The target was a calcineurin-like phosphoesterase family protein from Mesorhizobium sp. J18.

Target sequence: MERSSKSMICFLGQMTSEVMTHWYSADLHLDHERIIPLCRRPFRSGGEMNSMILQNFWERVRPEDDLWVIGDFAFCEDADRLRDLFGQLPGARRHLVIGNHDGPTTQALPWDSVSHMTEVEDPYADHPVTLCHYPLMTWNGARKGAIHLFGHVHLGAIGWQNALNVGVDMCDFRPITIREAASRARELPQHMHWSEVEHNGT

Starting nanobody, numbered sequentially along the chain: QVQLVESGGGLVQVGGSLRLSCVVSGSVDSLARLGWYRQAPGKRREMVADITNRGNANYAGSVKGRFTISRDNAKKTSYLQMNNVKPEDTGVYYCYLGARQAYWGQGTQVTVSS

Modelled complex:
Amino acid sequence: MERSSKSMICFLGQMTSEVMTHWYSADLHLDHERIIPLCRRPFRSGGEMNSMILQNFWERVRPEDDLWVIGDFAFCEDADRLRDLFGQLPGARRHLVIGNHDGPTTQALPWDSVSHMTEVEDPYADHPVTLCHYPLMTWNGARKGAIHLFGHVHLGAIGWQNALNVGVDMCDFRPITIREAASRARELPQHMHWSEVEHNGT
Amino acid sequence: QVQLVESGGGLVQVGGSLRLSCVVSGSVDSLARLGWYRQAPGKRREMVADITNRGNANYAGSVKGRFTISRDNAKKTSYLQMNNVKPEDTGVYYCYLGARQAYWGQGTQVTVSS
């Protein structure tokens, strides 16, 4: 019985050609028929939507990579259906950052980690990356260029300097890397409230 | 139901060339990512090359410039052209397909002899 995780263990002494890629996405809303008109998703049905999102994920995420779902994985309460959808996610390690639609059954799927908020040590990032389903006003290292990735707001906001909405609605229904996210986030307007929070929050 | 069949492995001299082929049979929605991985004795399986449905090819640093991956979507086939092979290229080469599931071939042995 082959375990894919054995082949994906990173050996830290040889970082050049064997560094795993981390992929970030949010708000997949698999099986959510009503999300299509609500977010103007260019699909004719939930089935087509699921197929196109999953195809895009398999096109980018390699079997040795990490996949971060930053909330709202699916709109479904059936355990067997959720297990089937989960089994169609690529990557050696699949992680959930809990969103408001991720109920107990979704959280109980065999994710490699489940958290409400976390920091990721991404080899291609200068600082730990802050993940939360909800857009944060500030985060660890925000003023020093640390990146925050979020979802939840769908078409409501692209993000701010150093903070990016990685929901599928803003990312062509594809997961993205930290390099891609940082490139997009650094072109965005300055964070309106970050200086006030940082001054008062120390 | 979905099967990946490798061919073209074998013995090759240092500095020589070899071409691996992988044919995908069965019904799949798409051929989102086709690739080649290898495993040397006592080492982990590692990516050698892959190519997306959109034609973007990626290579491990150790094979860049020597190996070329290509795909023929009509034949559901990927190819790995191995040129200027080195002893460290010895191993079992596995075909990979990413298409809503991970599919692996059974592997084909490549042995580089001096």

All structures and effects on binding described here were computed, not measured.

The first step, G98S, added a small polar side chain to the binder's CDR3, where the glycine had only grazed target W58. The modelled interface deteriorated sharply, and the variant could not be placed reliably on the target. The loop may have needed glycine's small size or backbone freedom.

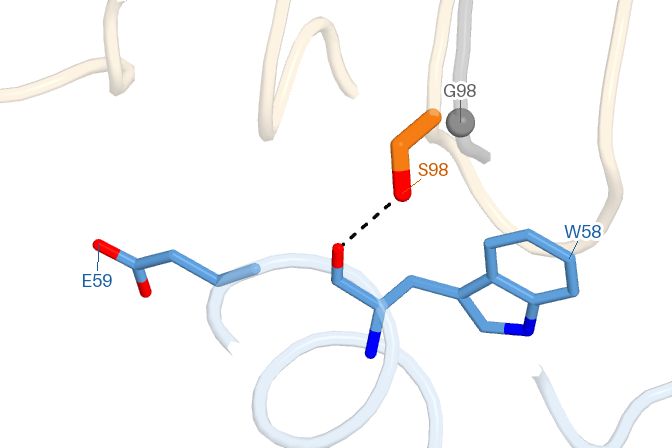
G98S beside target W58 and E59, with the old side chain in gray, the new one in orange and target residues in blue. Each close-up shows one of several predicted models, with close polar atoms joined by dashes; the text follows the consensus of the predictions, so the two can differ.

A32V and R33K changed CDR1 of the starting design. A32 had rested on target W58 and E59, while R33 had hydrogen-bonded to the backbone of target E59 and R60 and lain against R60 and R62. The pair ranked higher and became the current lead. V32 kept alanine's contacts and also reached target Q55. K33 leaned on target E59 and kept that backbone bond, but no longer pressed against either arginine, although R62 stayed near. Fuller packing or less crowding of positive charges could explain the gain.

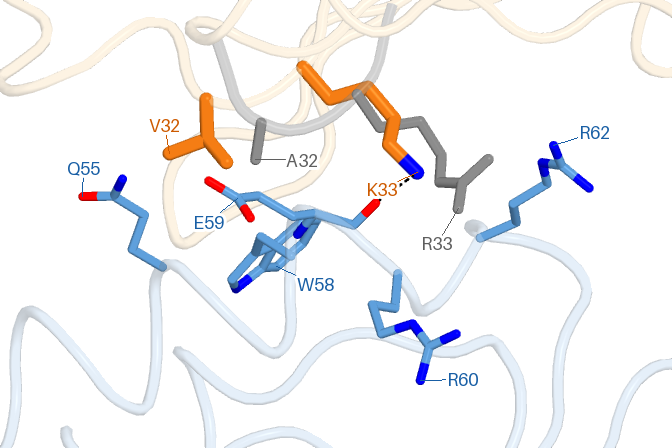
A32V and R33K with target Q55, W58, E59, R60 and R62.

D50W and R100F exchanged two charged residues for aromatic ones. D50, in CDR2, had formed a salt bridge with target R62; R100, in CDR3, had hydrogen-bonded to target S51 and Q88 and touched L54. The substitutions were predicted to destabilize the complex severely, leaving no dependable binding mode. Losing the salt bridge was one plausible cause and added bulk another.

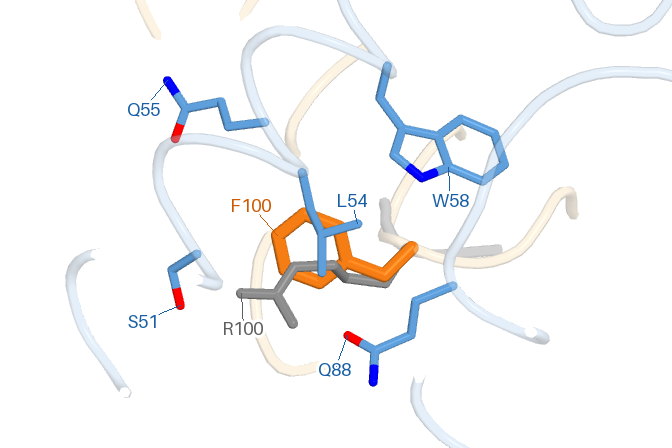
R100F among target S51, L54, Q55, W58 and Q88.

R100Q shortened and neutralized the same arginine, while Q101M replaced a neighbor that had brushed target W58. By the model, this variant was far less likely to bind, and its position was uncertain. Glutamine may have fallen short of arginine's partners, but its effect could not be separated from methionine's.

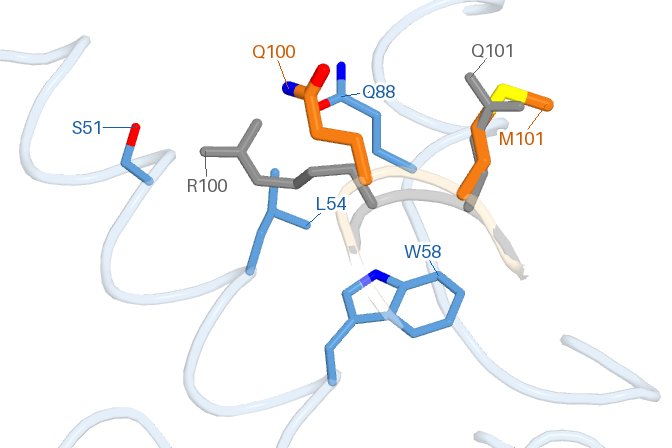
R100Q and Q101M superimposed on the earlier pose, near target S51, L54, W58 and Q88.

The next step combined T52R in CDR2 with A99G in CDR3, at positions in faint contact with target E59 and W58, respectively. The modelled interaction became much weaker, and no convincing complex emerged. Arginine may have been hard to accommodate, or a second consecutive glycine may have loosened CDR3.

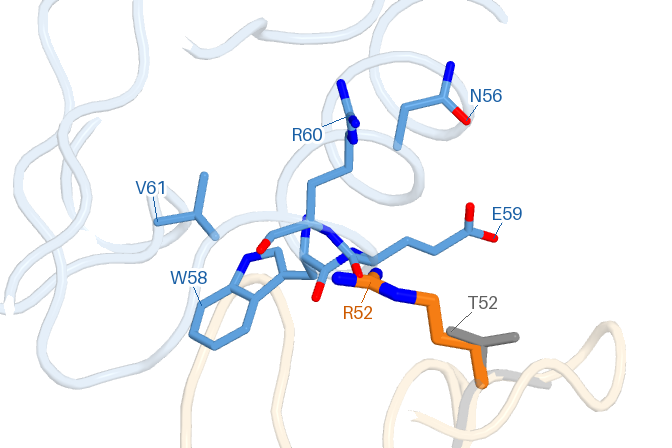
T52R superimposed on the earlier pose, near target N56, W58, E59, R60 and V61.

V32H and R54G replaced the valine lying against target Q55, W58 and E59 and a CDR2 arginine near the similarly charged target R174. The variant ranked far lower and had no well-defined orientation. Any relief of repulsion was apparently outweighed, perhaps by a poorly fitting histidine ring or a more flexible CDR2.

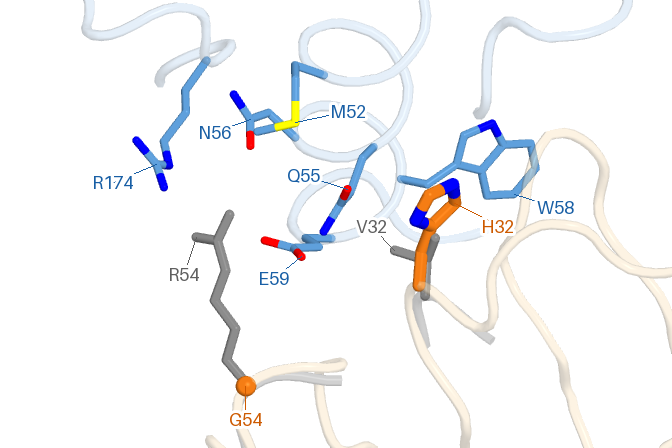
V32H and R54G with target Q55, W58, E59 and R174.

R54Y then changed that arginine alone, removing the positive charge near target R174. The modelled interface deteriorated, although Y54 settled against target E59. Arginine had formed a salt bridge with E59 in the starting design, so attraction to this glutamate may have mattered more than repulsion from R174.

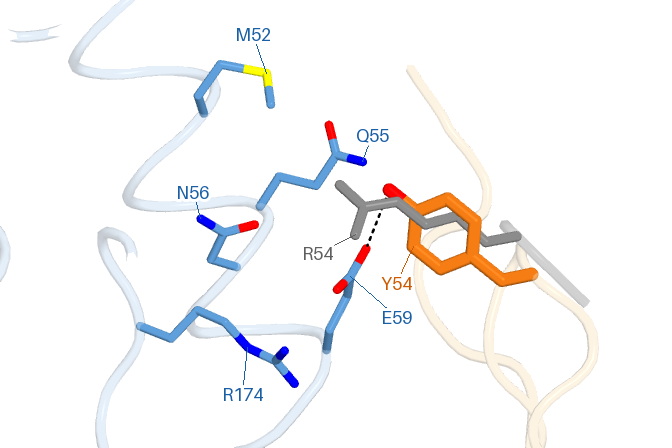
R54Y near target M52, Q55, N56, E59 and R174.

N58D introduced a negative charge into CDR2, where the asparagine had scarcely reached target R62. The substitution was predicted to stabilize the complex and joined V32 and K33 in the current lead. D58 formed a salt bridge with target R62, already a partner of binder D50. Aspartate probably suited the site because it supplied a complementary charge with almost no change in size.

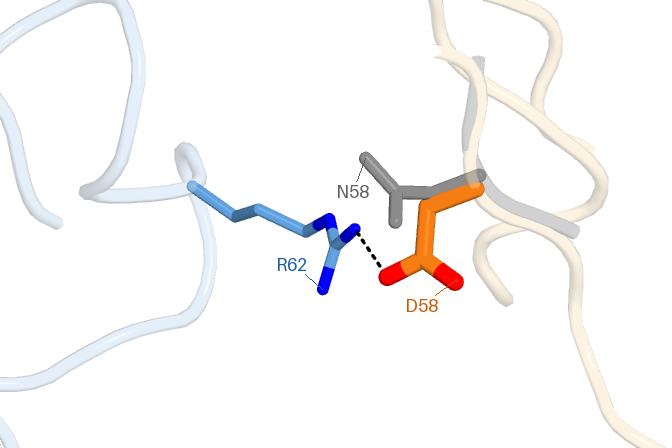
N58D beside target R62.

K33H and A99M altered the lysine that bonded to the backbone of target E59 and the alanine at the edge of target W58. The modelled interaction weakened greatly, and no new contacts could be assigned with confidence. Histidine may have lacked the reach for the backbone bond, or methionine may have disturbed CDR3.

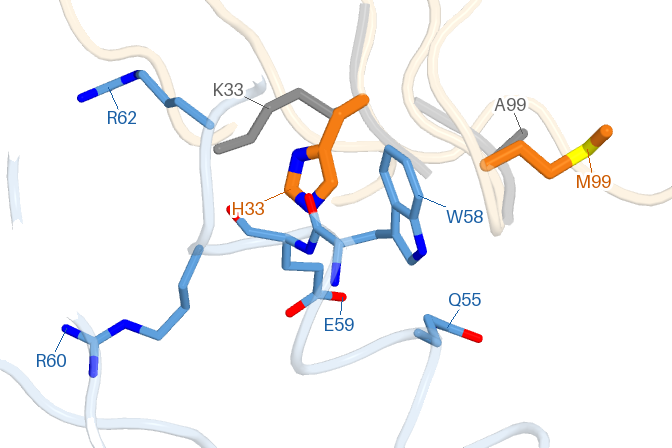
K33H and A99M superimposed on the earlier pose, near target Q55, W58, E59, R60 and R62.

A99L, made alone, enlarged the alanine that had skimmed target W58. The design ranked lower than the current lead. L99 still made only marginal contact with W58, so the extra hydrophobic surface gained no packing. The contacts did not explain the decline itself.

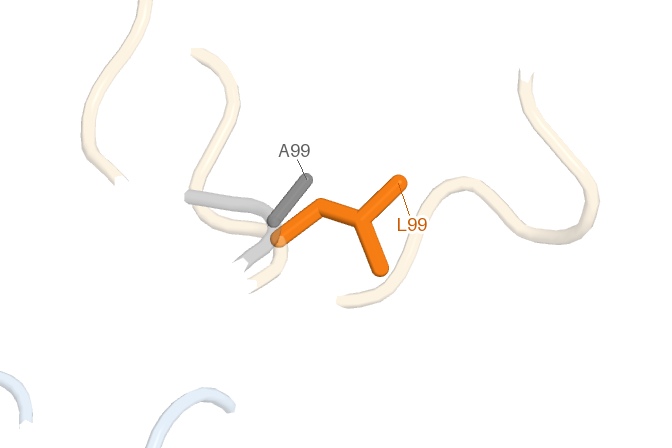
A99L, with no target residue close enough to be drawn.

R100M removed the arginine's hydrogen bonds to target S51 and Q88, at a position that also touched L54. The ranking was essentially unchanged, and the current lead kept R100. M100 lay against target L54, Q55, W58 and Q88, suggesting that packing by a long, flexible side chain could compensate for the lost polar bonds.

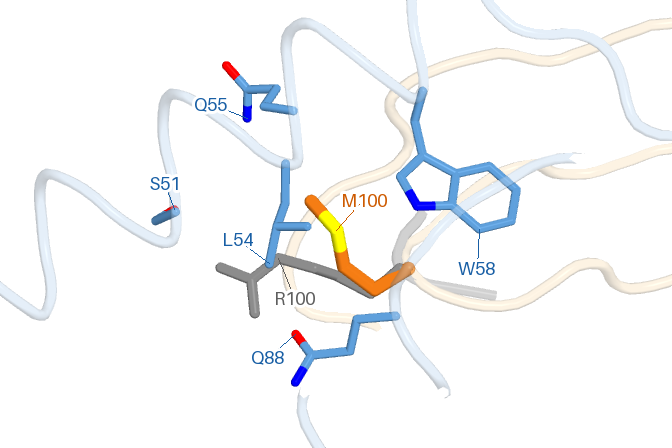
R100M among target S51, L54, Q55, W58 and Q88.

T52A and R54A trimmed two CDR2 side chains. T52 had grazed target E59, while R54, still near target R174, formed a salt bridge with E59 in the current lead. The variant was less likely to bind, by the model. A52 rested against E59, but A54 had no persistent target contact. As with tyrosine at position 54, lost charge pairing was a likely contributor, though T52A could also have played a part.

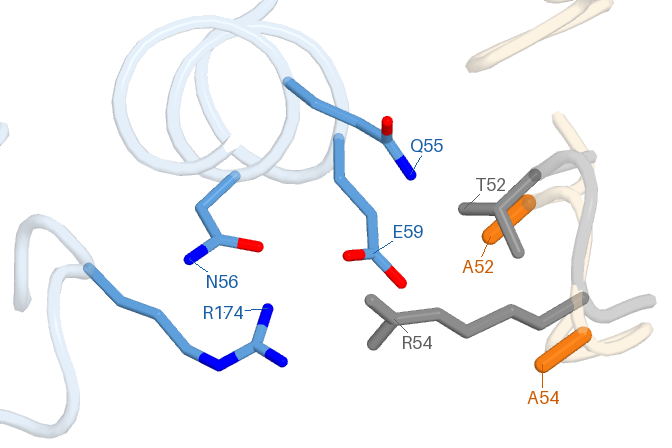
T52A and R54A with target Q55, N56, E59 and R174.

G98L and Q101E placed a branched side chain and an acid at two CDR3 positions that had lightly touched target W58. The modelled interface deteriorated drastically, with no reliable arrangement of the two proteins. This echoed G98S and was consistent with a need for glycine, although the glutamate's effect was not isolated.

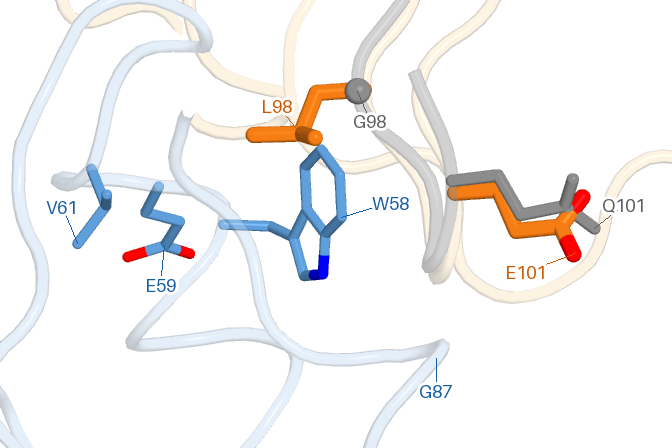
G98L and Q101E superimposed on the earlier pose, near target W58, E59, V61 and G87.

Y96R was paired with R100M, replacing the CDR3 tyrosine that sat on target P63 and the arginine that engaged target S51, L54 and Q88. The pair ranked far lower and yielded no trustworthy geometry. Because R100M alone had been about neutral, Y96R was the likelier cause. It removed an aromatic ring from a proline, a commonly favorable pairing, and put a charge in its place.

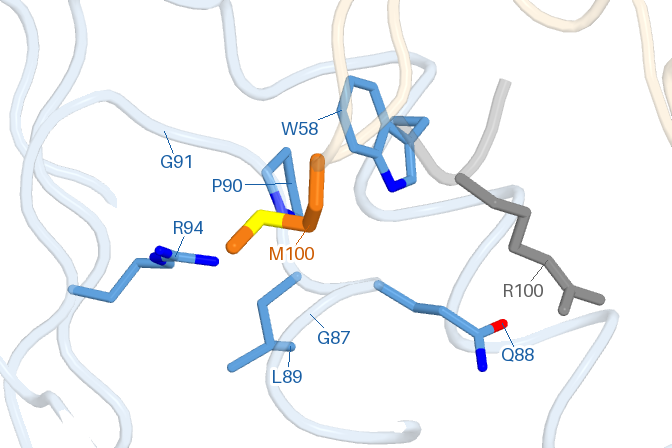
R100M superimposed on the earlier pose, with target W58, G87, Q88, L89, P90 and R94.

Y96W exchanged the tyrosine on target P63 for a larger aromatic residue. The modelled interaction got weaker, even though W96 kept the P63 contact and added one with target W58. The contacts alone did not account for this; the wider ring may have disturbed the surrounding fit.

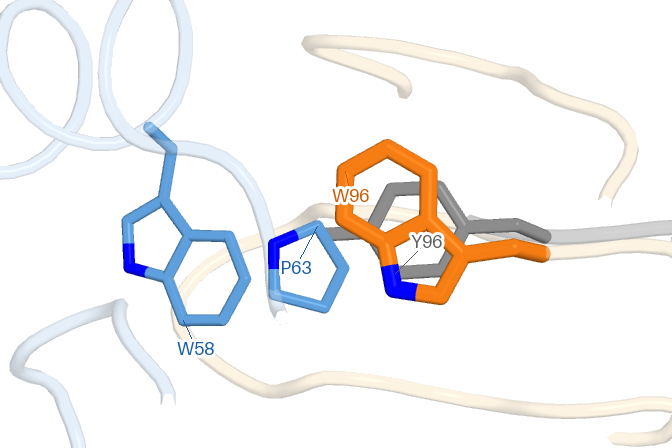
Y96W beside target W58 and P63.

The best design overall carried A32V, R33K and N58D, and it ranked far higher than the start, with a confidently predicted interface.

Final sequence: QVQLVESGGGLVQVGGSLRLSCVVSGSVDSLVKLGWYRQAPGKRREMVADITNRGNADYAGSVKGRFTISRDNAKKTSYLQMNNVKPEDTGVYYCYLGARQAYWGQGTQVTVSS

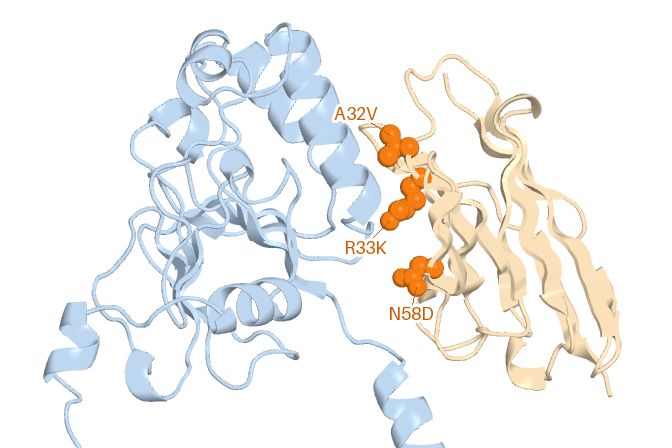
The whole final complex, with the target in pale blue, the binder in pale orange and side chains that differ from the start as orange spheres.

The predictions favored a binder that matched the target's charges locally: acidic residues at positions 50 and 58 for target R62, arginine at 54 for target E59, and lysine at 33 for the E59 backbone. Compact side chains, V32 and A102, covered target W58, although valine's contribution was never separated from that of K33. Binder Y96 and W104 presented aromatic rings to target P63, with tyrosine preferred over tryptophan at 96. Position 100 accepted a long, flexible side chain, either arginine or methionine, against target L54 and Q88. The framework added contacts that were never varied, with Y37 on target P63 and E64, R44 paired with target E18, and M47 on target R62.

The predictions argued against replacing binder G98, enlarging A99, neutralizing R54 or placing arginine at 96. Charge complementarity and modest changes in size fared better than added bulk, and even CDR3 positions that hardly touched the target were not free to vary.